Researcher: The target is a TetR family regulatory protein from Streptomyces.

Target sequence: MRADAVRNREKVFDEARRAVADGETGLTLNELARRAGVGVGTVYRVFPTQRAMLESVLEEAVRRLADAAEEARGRPDPASALVDFLRTALAAALDRPGLMDVLITGSDETESLSRAKGELVAAVSGLLGLVRPEPALTGENLLKLLCGLVHAVGEHPVERRAAAADAYLALLRGGLAPNSSAPPGP

Starting minibinder: SRSRRRLIADPLLFFRILKRVVSRAIRNAREEGGEGAEEEARERVELFLEIARAYGRAYRRALRQAD

Predicted complex (target, then binder):
Amino acid sequence: MRADAVRNREKVFDEARRAVADGETGLTLNELARRAGVGVGTVYRVFPTQRAMLESVLEEAVRRLADAAEEARGRPDPASALVDFLRTALAAALDRPGLMDVLITGSDETESLSRAKGELVAAVSGLLGLVRPEPALTGENLLKLLCGLVHAVGEHPVERRAAAADAYLALLRGGLAPNSSAPPGP
Amino acid sequence: SRSRRRLIADPLLFFRILKRVVSRAIRNAREEGGEGAEEEARERVELFLEIARAYGRAYRRALRQAD
């Protein structure tokens, strides 16, 4: 691979990351080319579509969430591990515009993101199984619920978001975990 | 090019999931009894409504952008 081609691909990725981080998740590939200072053909060789660009930029964040969910499965208190994971995922989604969109969309354009999402869903479903939630709640459904929480937290002023997130996660904990009232021992 | 908003894919499914989870949380607050159990249940209802309204606003925004 020529050195010029490697540099041009890096310019395109760097500009795409910057645009997505700034909330421009719908930036066109023509606009991306203009900002990166490369020809439009170069951008299309890196990203065949605008959606593929978004998926590619956010894939690392999805993989980190999958890793966090898998690590949470190894912890001794599954209910606390689930809450901590949801807090991590909520923070990641608030920090990275478009992350919830790629997580809940039913069809992916890139195979690499599809695999990363599959790993995430499997790890979250496994973690839910350790907590013993209601049978109809799946890892996919929990990620959809998380999407609603992201929007609800995001409507608060920045300085109040942590408290709102804590209140919402406490609500979910109360509904996801088994009743803590165990029968009294003999 | 046409873009589809996928952020809010199925509002009926979202509300069913949220209602199920919150209904359990409300029952647990009442079943634990004690002083303040009904006030705790009310607070959980208010949080449910807050989340549901935020989702509804996001869903309506997504519909307008799809037009």
């Amino acid at each position: 691979m020529r050195a010029d081609a490697v540099r041009n691909r890096e310019k395109v990725f760097d500009e795409a990351r910057r645009a997505v981080a700034d909330g421009e998740t719908g930036l066109t590939l023509n606009e991306l080319a203009r900002r990166a200072g490369v020809g439009v053909g170069t951008v299309y060789r890196v990203f065949p579509t605008q959606r593929a660009m978004l998926e590619s930029v956010l894939e690392e964040a999805v993989r980190r969430l999958a890793d966090a969910a898998e690590e949470a499965r190894g912890r001794p208190d599954p209910a606390s591990a689930l809450v901590d994971f949801l807090r991590t995922a909520l923070a990641a989604a608030l920090d990275r515009p478009g992350l919830m969109d790629v997580l809940i969309t039913g069809s992916d354009e890139t195979e690499s993101l599809s695999r990363a999402k599959g790993e995430l869903v499997a790890a979250v479903s496994g973690l839910l199984g350790l907590v013993r939630p209601e049978p109809a709640l799946t890892g996919e459904n929990l990620l959809k619920l998380l999407c609603g929480l992201v929007h609800a937290v995001g409507e608060h002023p920045v300085e109040r978001r942590a408290a709102a997130a804590d209140a919402y996660l406490a609500l979910l904990r109360g509904g996801l975990a088994p009743n803590s009232s165990a029968p009294p021992g003999p | 090019s046409r873009s589809r908003r996928r952020l809010i894919a199925d509002p009926l499914l979202f509300f069913r999931i949220l209602k199920r989870v919150v209904s359990r949380a409300i029952r647990n607050a009442r079943e634990e009894g004690g002083e303040g159990a009904e006030e705790e249940a009310r607070e959980r209802v208010e949080l449910f409504l807050e989340i549901a309204r935020a989702y509804g606003r996001a869903y309506r925004r997504a519909l307008r952008q799809a037009d």

All structures and binding effects here are computed rather than measured.

The first mutant of the binder combines Ile17Tyr, Leu18Phe, Asn28Gln and Ile51Val. How does it fare?

Modeller: It is a far poorer predicted binder, with no reliable placement on the target. Originally, Ile17 and Leu18 in the binder's second helix rest against target Leu145, Asn28 hydrogen-bonds to the Gly174 backbone, and Ile51 in the third helix meets Leu149 and Tyr168. Two aromatic rings may crowd Leu145, but no mutation is isolated.

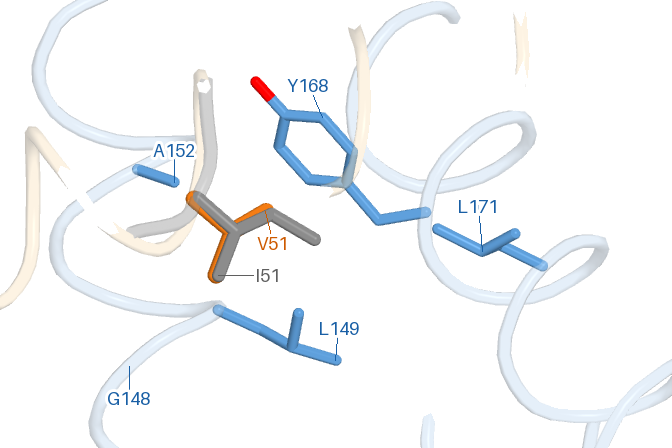
Ile51Val near target Leu149 and Tyr168, with the old side chain gray, the new one orange and target residues blue. These views use one predicted model apiece and draw its polar contacts as dashes; the description keeps to bonds found in a majority of the models.

Researcher: What about Ile8Gln, Leu13Phe, Glu50Asp and Ile51Val?

Modeller: The modelled interaction gets weaker. Gln8, in a loop, only grazes the target, Phe13 adds contact with target Asn141, and Asp50 keeps the hydrogen bond to Tyr168. The shorter Val51 no longer reaches Leu149, which could be part of the cost.

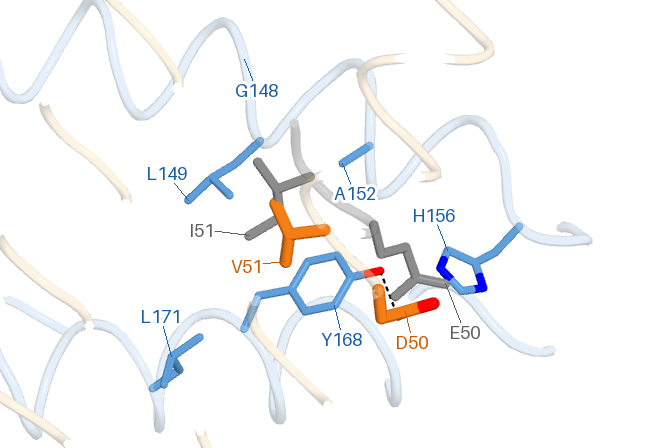
Ile51Val and Glu50Asp near target Leu149, His156 and Tyr168.

Researcher: And Leu18Met with Ile51Phe?

Modeller: The modelled interface deteriorates sharply. Met18 adds target Leu172, while Phe51 keeps Leu149 and trades Tyr168 for Gly148, Ala152 and Leu172. Binder Arg20 loses its salt bridge to target Glu134. Touching more residues need not mean fitting better, and the ring may be too bulky here.

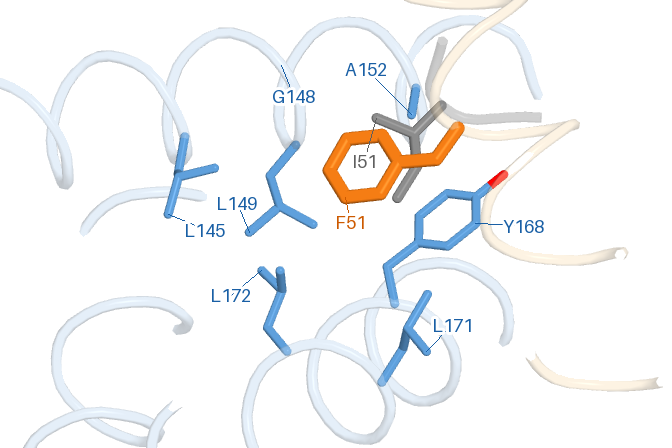
Ile51Phe among target Gly148, Leu149, Ala152, Tyr168 and Leu172.

Researcher: What does Arg24Phe do alone?

Modeller: Predicted binding is essentially unchanged. Phe24 still lies against target Gly175, exchanging arginine's hydrogen bond to the Ala177 backbone for contact with Pro178. Binder Arg20 swaps its salt bridge for a bond to the target's Ala136 backbone. The starting design remains the current lead.

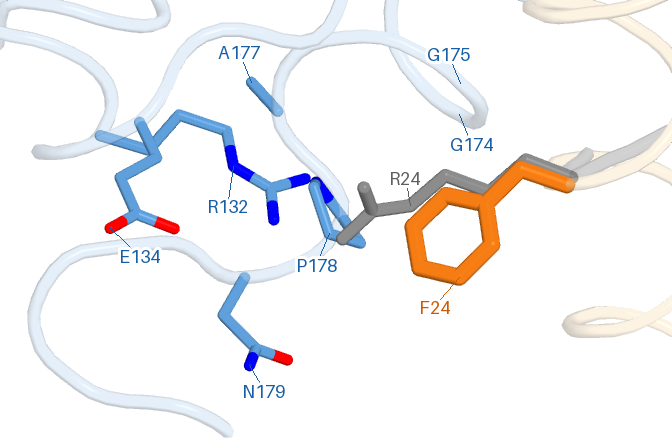
Arg24Phe near target Gly175, Ala177 and Pro178.

Researcher: How about Ala25Arg, Phe48Tyr, Ala54Asp and Ala58Asn?

Modeller: This is expected to hurt badly, and no dependable pose emerges. The three alanines originally sit against target Gly174, Ala152 and His151, respectively, while Phe48 only brushes Leu171. Larger polar groups may not fit where a methyl group did.

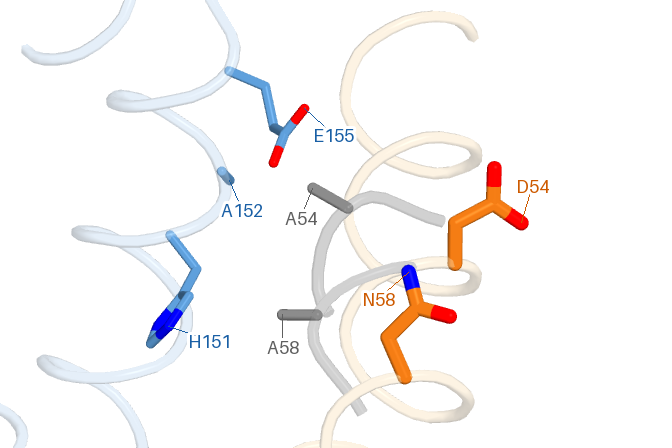
Ala58Asn and Ala54Asp beside target His151, Ala152 and Glu155.

Researcher: Suppose we take Val21Ile and Arg24Ile.

Modeller: The modelled interaction stays about level, so neither is kept. Ile21 adds target Leu137 to valine's contacts with Leu172, Gly175 and Leu176. Ile24 stays on Gly175, but the backbone hydrogen bonds from binder positions 24 and 28 disappear. Gains and losses may cancel.

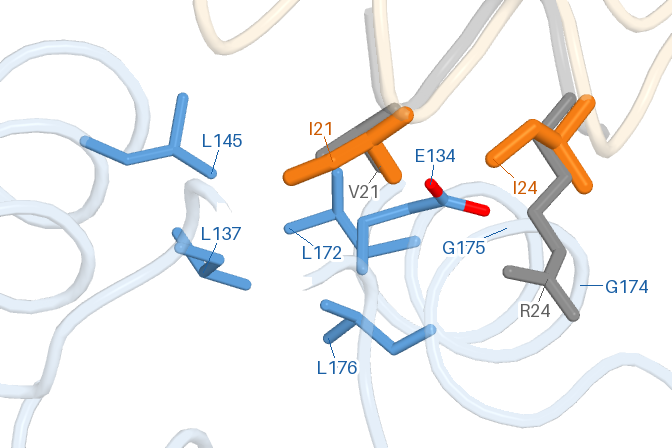
Val21Ile and Arg24Ile near target Leu137, Leu172, Gly175 and Leu176.

Researcher: What happens with Ala25Asp?

Modeller: It is predicted to weaken binding greatly. Asp25 still touches target Gly174 and even gains a hydrogen bond to its backbone, while binder Leu47 loses target Ala167. Glycine lets a neighbouring helix come very close, so there is probably little room for a larger, charged group.

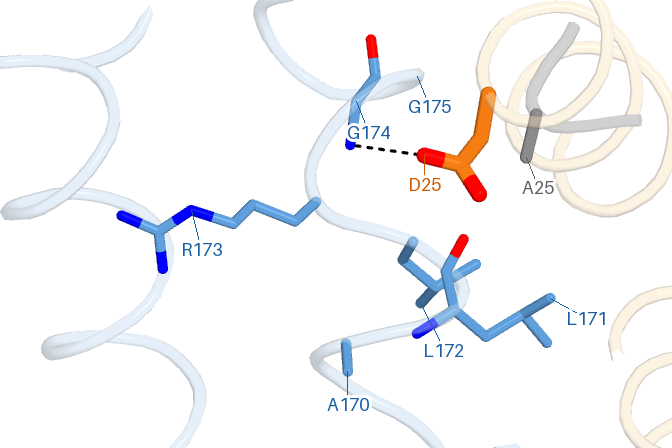
Ala25Asp beside target Leu171, Gly174 and Gly175.

Researcher: And Arg44Tyr?

Modeller: The modelled interface improves, making this the current lead. Both side chains, on the binder's third helix, lie against target Leu171, so no new partner explains the gain. An aromatic ring plausibly covers a leucine better than a flexible, charged chain does.

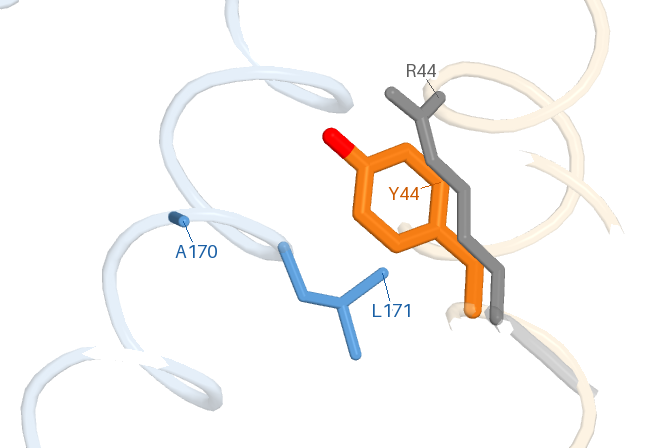
Arg44Tyr next to target Ala170 and Leu171.

Researcher: What does Tyr55Gln do on that background?

Modeller: It gives a poorer predicted binder. Tyr55 only skims target Gly148, and Gln55 has no lasting target contact. Binder Leu7 also loses target Asp101. Such light contact hardly explains the drop, though the ring might help hold the binder's shape.

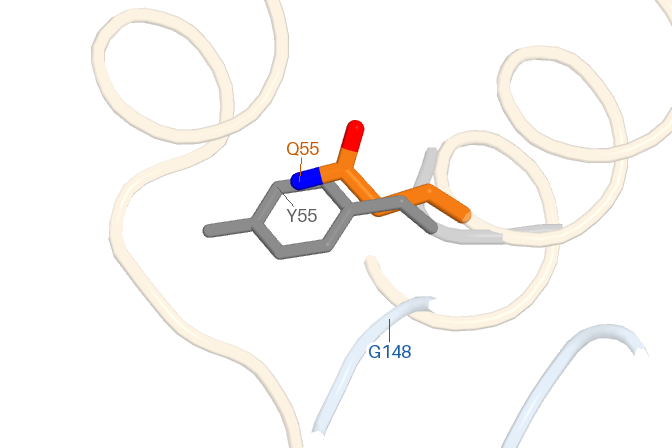
Tyr55Gln near target Gly148.

Researcher: How do Arg20Met and Ala25Lys fare together?

Modeller: They are expected to hurt severely, leaving the binder's position uncertain. Methionine cannot form Arg20's salt bridge with target Glu134, and lysine puts a long chain where Ala25 meets Gly174. I suspect the lysine more, since Arg24Phe loses that bridge at no apparent cost.

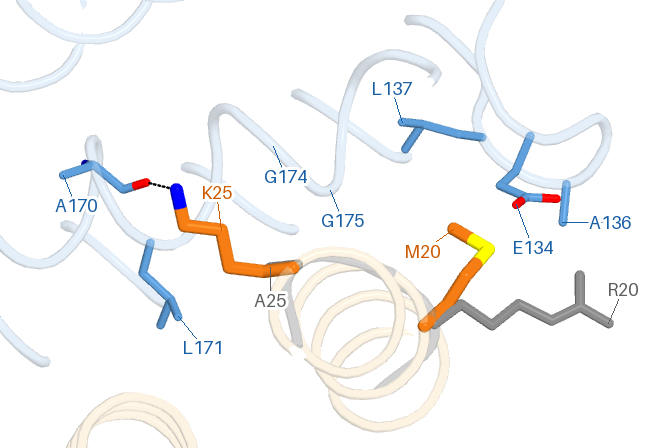
Ala25Lys and Arg20Met near target Gly174 and Glu134.

Researcher: What about Tyr44Met with Tyr55Asn?

Modeller: The modelled interaction gets much weaker, and the binder shifts on the target. Met44 leaves target Leu171 and just grazes Leu145, while Asn55 moves from Gly148 to a hydrogen bond with the Leu171 backbone. The tyrosines may help seat the third helix.

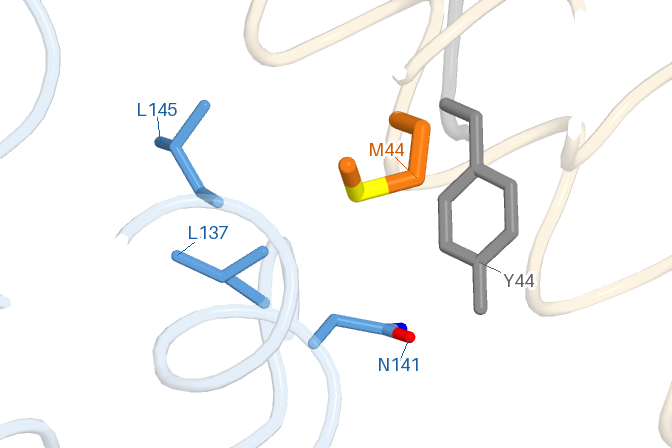
Tyr44Met near target Leu137, Asn141 and Leu145, with the old binder laid onto the new pose.

Researcher: And Glu50Met by itself?

Modeller: The modelled interface deteriorates markedly. Glu50 rests against target Tyr168 and hydrogen-bonds to it, whereas Met50 makes only glancing contact with Tyr168 and His156. Carboxylates accept hydrogen bonds well from a tyrosine hydroxyl, so losing that pairing is a likely cause.

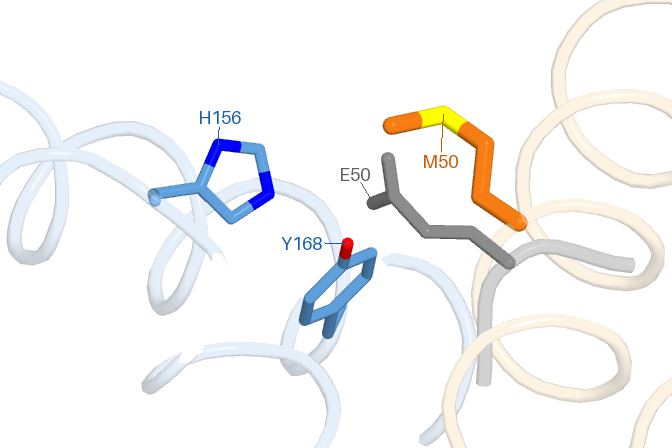
Glu50Met beside target His156 and Tyr168.

Researcher: What comes of Phe14His and Ile17Leu?

Modeller: Together they are predicted to strengthen binding, and both join Tyr44 in the current lead. His14 keeps phenylalanine's contacts with target Leu145 and Gly148, and Leu17 reaches Leu137 as well as Asn141. Binder Val21, Ile51 and Tyr55 gain contacts too, suggesting a snugger fit, though the credit cannot be divided.

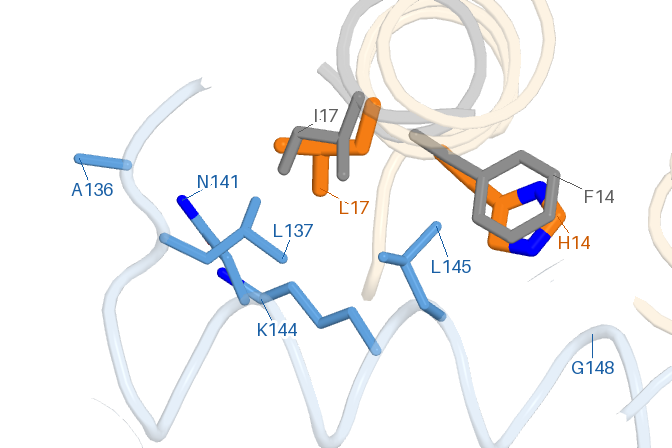
Phe14His and Ile17Leu near target Leu137, Asn141, Leu145 and Gly148.

Researcher: How about Pro11Ala, Ser23Ala, Leu47His and Ala54Ser?

Modeller: This mutant is a poorer predicted binder than the current lead. Positions 11 and 23 have no persistent target contact before or after. Ser54 gains hydrogen bonds to target Glu155 and the backbone of His151 and Ala152, but His47 loses leucine's contact with Leu171. Burying polar groups may cost more than those bonds repay.

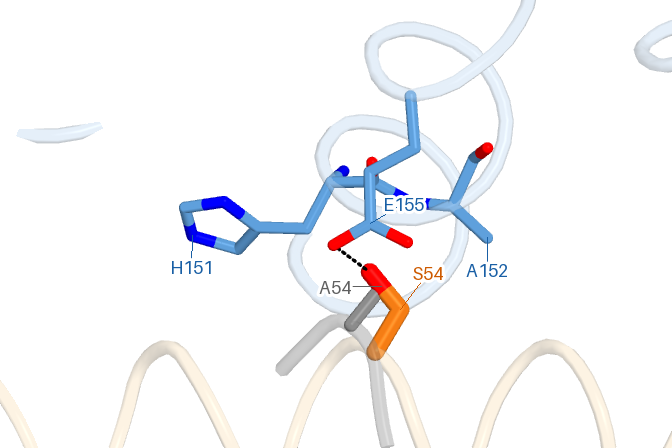
Ala54Ser beside target His151, Ala152 and Glu155.

Researcher: And Val22Ala, Arg24Asn, Leu47Ala and Phe48Tyr?

Modeller: The modelled interaction gets stronger, and all four are kept. Ala22 retains target Leu171, Ala47 keeps Tyr168 and Leu171 but loses Ala167, and position 48 still only brushes Leu171. Asn24 adds a hydrogen bond to the Gly175 backbone, and binder Tyr44 now reaches target Ala170. Smaller side chains may let the helices settle closer, but none is tested alone.

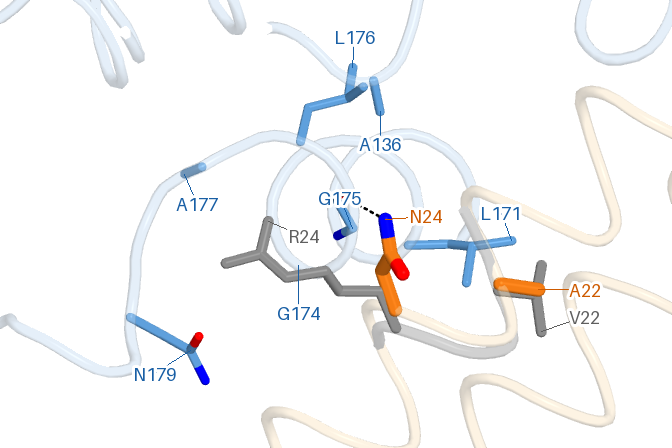
Arg24Asn and Val22Ala near target Leu171, Gly174 and Gly175.

Researcher: Which design comes out best?

Modeller: That one, carrying Phe14His, Ile17Leu, Val22Ala, Arg24Asn, Arg44Tyr, Leu47Ala and Phe48Tyr. It is a far better predicted binder than the start, with a confidently modelled interface.

Final sequence: SRSRRRLIADPLLHFRLLKRVASNAIRNAREEGGEGAEEEAREYVEAYLEIARAYGRAYRRALRQAD

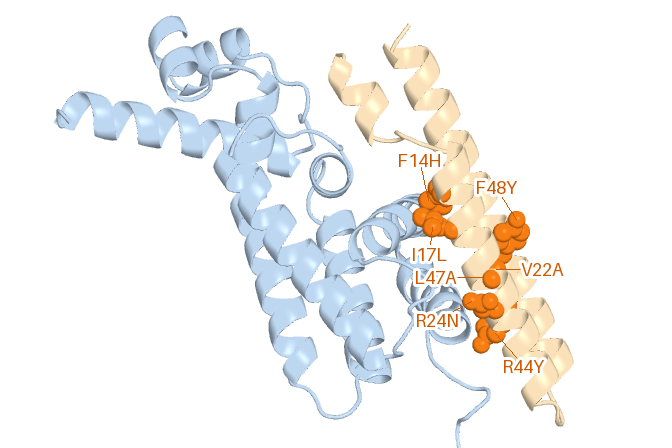
The final complex, with the target pale blue, the binder pale orange and side chains that differ from the start as orange spheres.

Researcher: So what does this target want from a binder?

Modeller: The predictions favor two helices fitted closely to a largely nonpolar surface. On the binder's second helix, Leu17, Leu18 and Val21 cover the target patch around Leu137, Leu145 and Leu172. His14, Asn24 and Asn28 hydrogen-bond to the target backbone in the final model, although position 24 tolerates varied side chains.

On the third helix, the predictions favor tyrosine at 44 against target Leu171, glutamate at 50 for Tyr168, and tyrosine at 55 near Gly148. Arg57 pairs with target Glu155 but is never varied. Alanine suffices at 22 and 47. Keeping Ile51, Ala54 and Ala58 looks prudent, though their replacements only appear alongside other mutations.

The predictions argue most clearly against a larger, charged side chain at 25, facing target Gly174, and against losing the hydrogen bond from 50. Extra contacts or hydrogen bonds alone do not make a better predicted binder.